# An antibody Fv against a Roadblock/LC7 family protein

The starting design was an antibody Fv modelled against a Roadblock/LC7 family protein from Nitrososphaeria, with its loops resting mainly on a helical surface.

Target sequence: MNDNFYQQRLDEIFQENDIRFAGFIDSKGSLIRGKFREDIVPFETNDEQQKIFRELAYRVATRKNFDYSMGPVKYSASRREKLVMMSFPLKKNILLITTEPNVNIDRLAYKILQILEK

Starting VH and VL: VH: QVQLQESGPGLVKPSETLSLTCTVSGGSLGLAILSWIRQPPGKGLEWIGYILFGEIIHYNPSLRSRVTISVDTSKNQFSLKLSSVTAADTAVYYCARIVPFDDETGELKSIWGQGTMVTVSS VL: DIQMTQSPSSLSASVGDRVTITCQASQDVTDRLNWYQQKPGKAPKLLIYDADDLHTGVPSRFSGSGSGTDFTFTISSLQPEDIATYYCQQAYKPPYTFGLGTKVDIK

Computed backbone of the complex, before any changes:
Amino acid sequence: MNDNFYQQRLDEIFQENDIRFAGFIDSKGSLIRGKFREDIVPFETNDEQQKIFRELAYRVATRKNFDYSMGPVKYSASRREKLVMMSFPLKKNILLITTEPNVNIDRLAYKILQILEK
Amino acid sequence: QVQLQESGPGLVKPSETLSLTCTVSGGSLGLAILSWIRQPPGKGLEWIGYILFGEIIHYNPSLRSRVTISVDTSKNQFSLKLSSVTAADTAVYYCARIVPFDDETGELKSIWGQGTMVTVSS
Amino acid sequence: DIQMTQSPSSLSASVGDRVTITCQASQDVTDRLNWYQQKPGKAPKLLIYDADDLHTGVPSRFSGSGSGTDFTFTISSLQPEDIATYYCQQAYKPPYTFGLGTKVDIK
């Protein structure tokens, strides 16, 4: 894997002020590279984070079964009371982002998609 | 260990209905792709149809008018019925279970039964 | 239906040879392309899924590549136990059609 690919994209993503976490997750739900912004205290424990990554990997894998009729998933978002979670399926990996709750989801997702296409 | 076993009559008369059951052991039917595939003697593989995640059913158009696939989650089984059979339906019939994300490994897991020969003959 | 054209239909090679099999889909299947091995009297075994991912327990001499419509399966160093028929299958759009197979024999 090209570590420079992941780090360059993470550096660009963290230029957005509202990002809490950004990380690339493999198809098995393991973190490849990612971090919280330095001033963030995570809501989740380490064990909870691992479950979130595995559940995300599961959902991405199973959604591909509808690509033939609906096209591939570009991104998914969940707006929670305390944060927004966004996921971006890639060929073999997934980008997971969490943000402060009051972001404009579609506008941020568009910026993220442009970063990923580079 | 998940295992699949086909069962049913090995001999079926022309014009009758071929009926097979696949029993899944060591795991649930769950969020899986449950498929039937057949192979006539000395020939290639033909996908018959599947149940996607227990609900969405697709059949090969070449067999659609004669085929039914069903699931019995209480028995951890899924079944194939093929009506109005002819000698052309003589084949080894396989069931298969594909899990896009295995609970233990996170990898795709594809498990096939050993196959059962069904002969259509007078 | 998506037609799968597999080539060659048969081949013979020596132990240690590189063996290459190709598969062409009649329309774009993205990377949703599987490769199976079938030995006589046995069920097919999945070797490669999603064009280039090894199924668990598959030896590293097996590999796959391609996307879209053109796919390649390679055995880097043919072994005696690799005598089998190999099938490609698209897993993008039902019906999930197979190629006609490639019979691989040892010289």

All structures and binding effects described here were predicted by models, and none is an experimental finding. Numbering runs sequentially along each chain rather than following an antibody scheme. Binder residues carry a VH or VL prefix, and unprefixed residues belong to the target.

VH covered the helical stretch from R54 to F66. VH F101 lay against R54, A57, Y58 and the loop residue K28, while CDR-H2 met T62, N65 and F66. CDR-L3 gathered around Y68, and VL D52 and VL D53 formed salt bridges with K92 in another loop. Each variant was built on, and compared with, the best design so far, called the template.

## The helical face and its borders

The first variant carried VH P100M, replacing a CDR-H3 proline that rested on T62. It was computed to be neutral. Methionine reached A61 as well as T62, but the wider contact may have been offset by losing proline's restraint on the loop. The template kept proline.

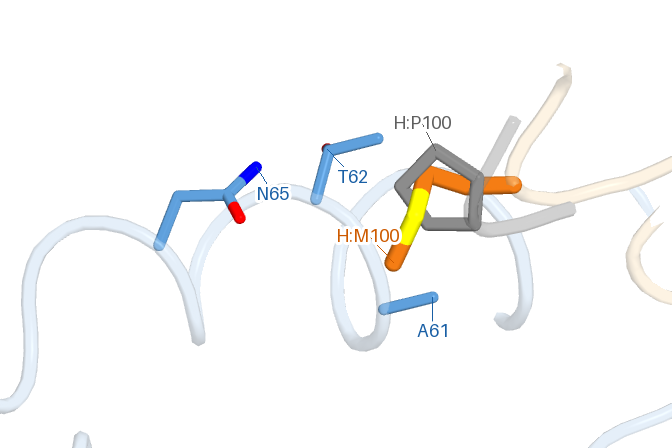
VH P100M is shown near target A61, T62 and N65, with the old side chain gray, the new one orange and target residues blue. The close-ups each come from a single predicted structure, whose polar contacts are dashed; the discussion ignores those that don't recur across predictions.

Next, VL D50N was combined with VL K93N. The aspartate had grazed K92, and the lysine had lain against Y68. The pair was computed to be strongly unfavorable and was dropped. No reliable pose emerged, so new contacts could not be read. Removing a negative charge near K92 or shortening the side chain against Y68 could each have been costly.

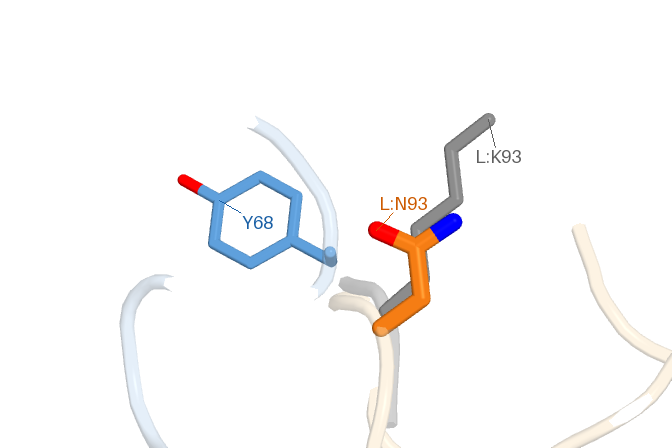
VL K93N is shown beside target Y68.

VH L31I altered a CDR-H1 leucine that packed against Y58. The computed effect was negligible, and leucine stayed. Isoleucine only brushed the tyrosine, which suggested that close packing here contributed little in this template.

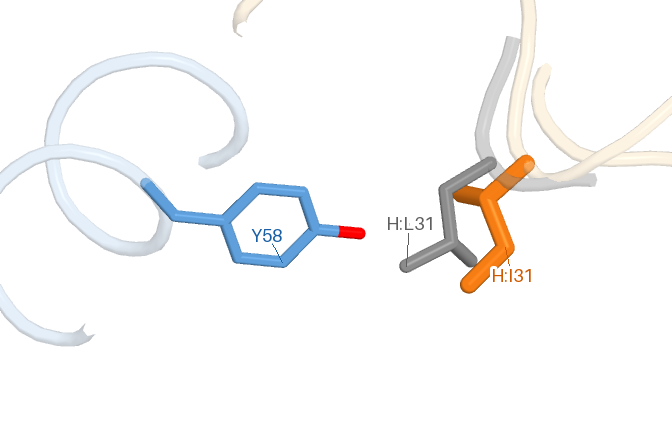
VH L31I is shown beside target Y58.

In CDR-L1, VL R32Y replaced an arginine that hydrogen-bonded to the backbone of K64. This variant was computed to be about level with the template and was not adopted. Tyrosine lay against K64 and D67 and hydrogen-bonded to D67, apparently trading one set of interactions for another of similar worth.

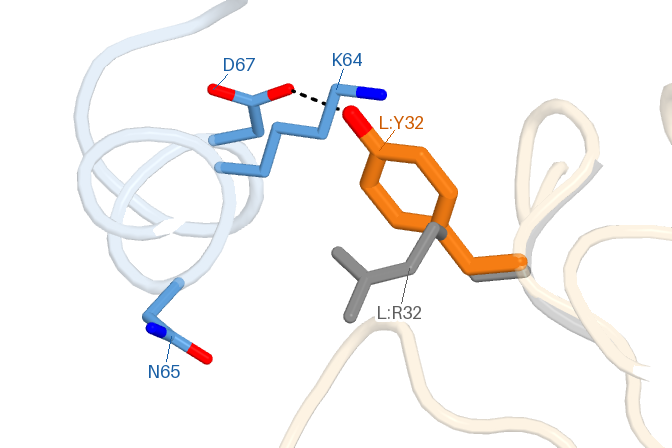
VL R32Y is shown with target K64, N65 and D67.

## Around F66 and the target's loops

VH I56E and VL D31E came together. The isoleucine had packed against F66, while the aspartate had lightly touched K91 and K92. Their joint effect was computed to be highly unfavorable, and both were discarded. The complex could not be modelled with confidence. Putting a carboxylate against a phenyl ring was a plausible cause, although the longer acid in VL could not be ruled out.

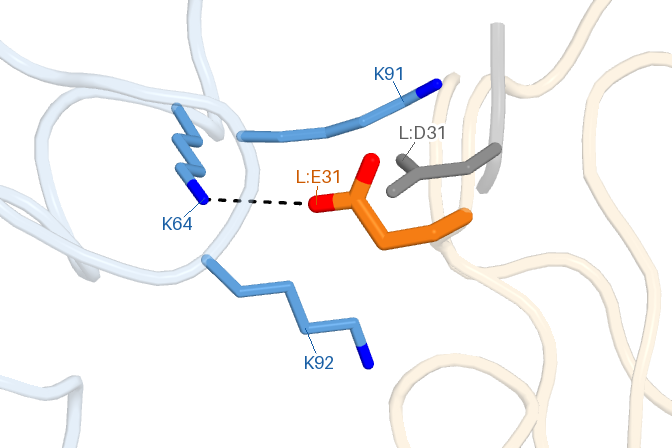
VL D31E is shown with target K64, K91 and K92.

Another variant paired VH L52F with VH E107I. The leucine had contacted N65 and F66, and the glutamate had lain along K28 in a salt bridge. This too was computed to be strongly unfavorable, leaving the template unchanged. With no dependable pose, the cause remained open: phenylalanine might have crowded F66, and isoleucine could not pair with a lysine's charge.

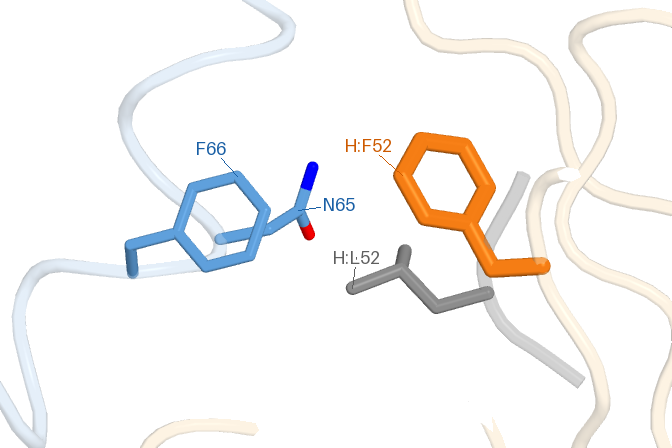
VH L52F is shown near target N65 and F66, with the variant laid onto the earlier design's pose.

## CDR-H3 beside R54 and Y58

VH G106K added a long, charged side chain where glycine had only skimmed S27, K28 and R54. It was computed to be very unfavorable and was set aside. The pose became uncertain, but repulsion between the new lysine and the positive K28 and R54 was a reasonable explanation.

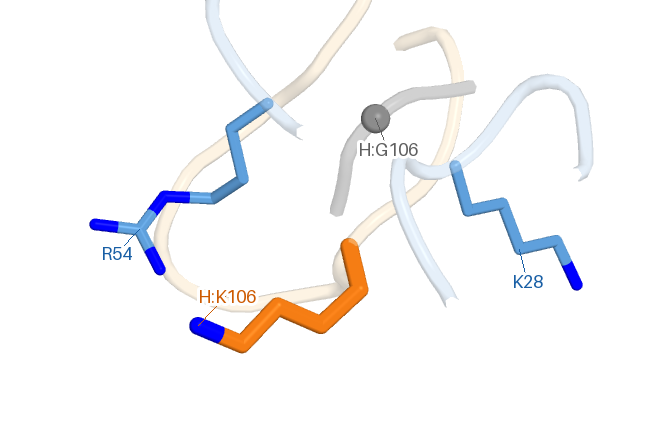
VH G106K is shown with target K28 and R54.

VH D103M replaced an aspartate whose contact was a backbone hydrogen bond to R54. The substitution was computed to be strongly favorable, and this variant became the template. Methionine preserved the hydrogen bond and packed against R54 and Y58. Nearby, VH F101 gained contact with A61, and VH E104 gained a backbone hydrogen bond to R54.

An acid near an arginine might have looked like the natural choice, but this aspartate had formed no salt bridge. A flexible, nonpolar side chain probably suited the site better because it could cover the tyrosine ring and the hydrocarbon stem of the arginine.

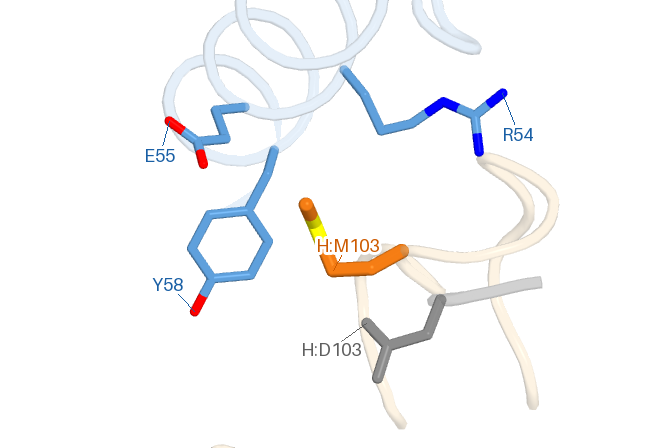
VH D103M is shown with target R54, E55 and Y58.

## From Y58 to D67 and the flanking loop

VH L31I was then combined with VL Y96R. In the current template, the leucine only grazed Y58, and the tyrosine had no consistent target contact. The combination was computed to be favorable, and both substitutions were carried forward. VH I31 made a backbone hydrogen bond to Y58, and VL R96 hydrogen-bonded to N65. Either could have helped, since the earlier neutral result for VH L31I came from a different template.

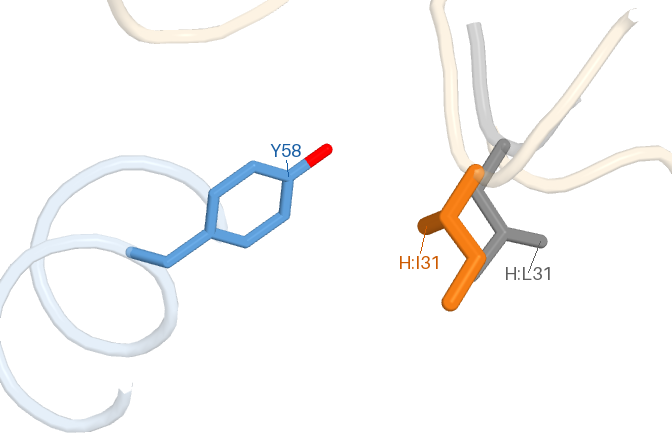
VH L31I is shown next to target Y58.

VH G106L changed a glycine that now made no lasting contact with the target. It was computed to be neutral, so glycine remained. Leucine packed against K28 and R54 without evident benefit. That it fitted at all suggested that lysine's earlier penalty owed more to charge than to bulk, though the template had since changed.

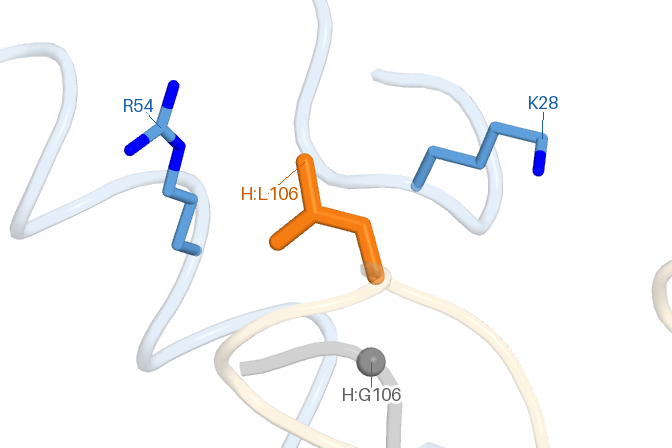
VH G106L is shown near target K28 and R54, with the old binder laid onto the new pose.

VH I33M was tried with VL R32Y. The isoleucine had lightly touched N65, and the arginine had packed against K64 while hydrogen-bonding to its backbone. Together they were computed to be favorable and formed the new template. VH M33 still only brushed N65, whereas VL Y32 again lay against K64 and D67 and hydrogen-bonded to D67.

Elsewhere, VH I31 gained packing against Y58 and VH M103 against E55, while VL R96 lost its hydrogen bond to N65. The benefit may have come from a resettling of the interface, and neither substitution could be credited alone.

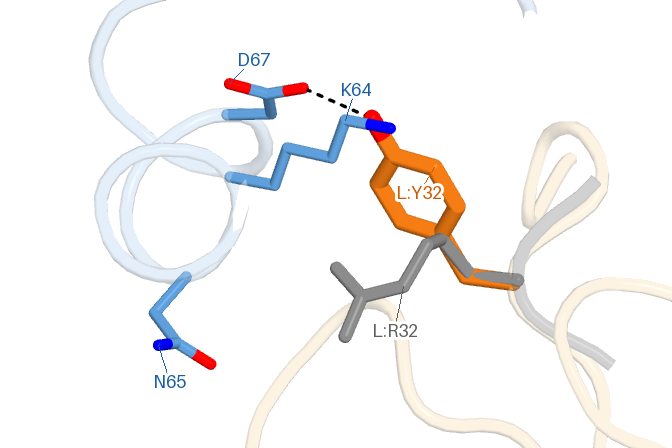
VL R32Y is shown among target K64, N65 and D67.

## CDR-H3 and CDR-H1 near K28, R54 and Y58

VH M103D restored aspartate where methionine had packed against E55 and Y58 and made a backbone hydrogen bond to R54. The reversal was computed to be strongly unfavorable, and methionine was retained. Aspartate kept only the hydrogen bond, and VH P100 lost contact with Y58. VH E107 regained its packing and salt bridge with K28, evidently without compensating. Because both residues made the backbone bond, methionine's nonpolar packing was the likely difference, perhaps along with sparing E55 a neighboring negative charge.

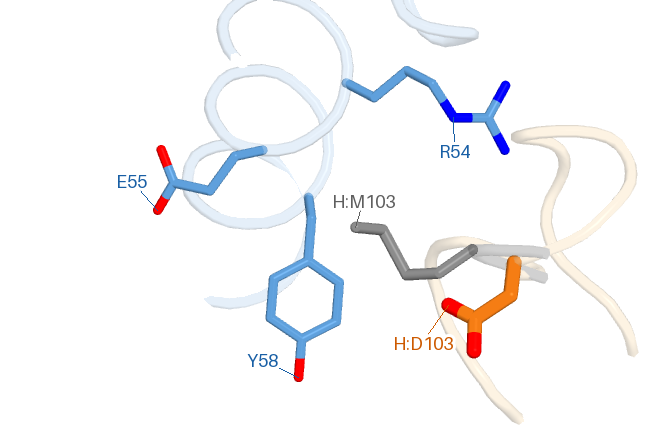
VH M103D is shown with target R54, E55 and Y58.

VH L29I was paired with VH G106L. The original leucine had no steady target contact, and the glycine just touched K28 and R54. This variant was computed to be unfavorable and was not kept. VH I29 likewise made no steady contact, while VH L106 packed against K28 and R54.

VH M103 gained packing on R54 but lost its backbone bond there and its contact with E55, and VH P100 left Y58. Salt bridges appeared from VH E107 to K28 and from VL D50 to K64, but apparently did not make up for the disturbed CDR-H3.

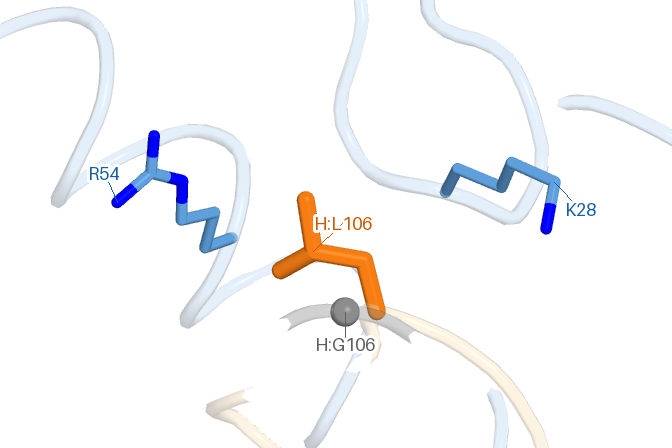
VH G106L is shown beside target K28 and R54.

VH A32G was also combined with VH G106L, replacing an alanine without steady target contact and the same glycine near K28 and R54. The result was computed to be unfavorable, and the template stood. VH G32 made no steady contact, while both VH L106 and VH M103 packed against R54 and VH E107 paired with K28.

Again VH M103 lost its backbone bond, and both VH I31 and VH P100 lost packing on Y58. The repeated pattern hinted that leucine shifted CDR-H3 in this template, although the accompanying CDR-H1 substitutions could also have been responsible.

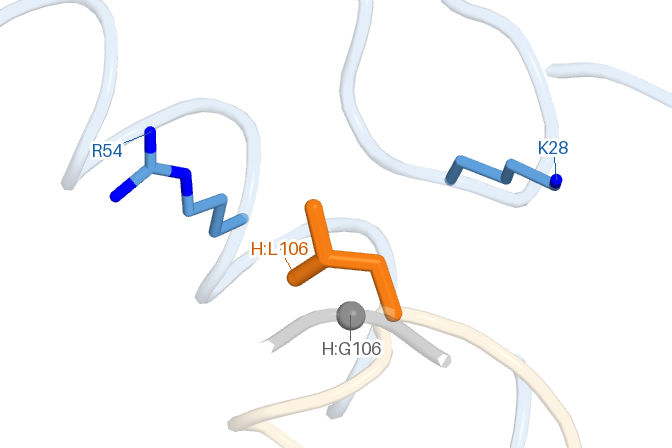
VH G106L is shown with target K28 and R54.

## What the target wants from a binder

The best design carried VH L31I, VH I33M, VH D103M, VL R32Y and VL Y96R. It had a confidently modelled interface and was computed to be much more favorable than the start.

Final VH and VL: VH: QVQLQESGPGLVKPSETLSLTCTVSGGSLGIAMLSWIRQPPGKGLEWIGYILFGEIIHYNPSLRSRVTISVDTSKNQFSLKLSSVTAADTAVYYCARIVPFDMETGELKSIWGQGTMVTVSS VL: DIQMTQSPSSLSASVGDRVTITCQASQDVTDYLNWYQQKPGKAPKLLIYDADDLHTGVPSRFSGSGSGTDFTFTISSLQPEDIATYYCQQAYKPPRTFGLGTKVDIK

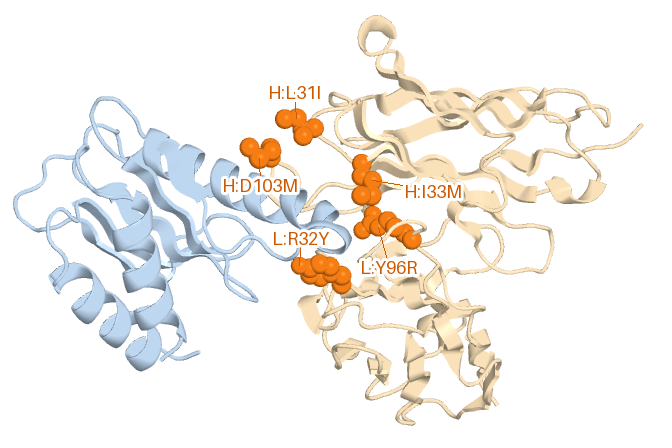
The whole final complex is shown with the target pale blue, the binder pale orange and side chains that differ from the start as orange spheres.

The predictions favored nonpolar coverage of the helix around Y58, supplied by VH I31, VH P100, VH F101 and VH M103. The clearest preference was for methionine over aspartate at VH 103, with the backbone bond to R54 intact. The favored design also kept hydrophobic VH L52, VH F53 and VH I56 against F66, and VL Y92, VL K93 and VL P94 against Y68. VL Y32 offered a ring and a hydroxyl to the K64 and D67 patch, while aspartates at VL 31, 50, 52 and 53 met K92.

The predictions argued against lysine at VH 106, where glycine sufficed. Paired substitutions raised more tentative warnings against charge or added bulk beside F66, and against removing the acid near K92 or the lysine against Y68. Extra salt bridges did not rescue variants that loosened the packing around Y58.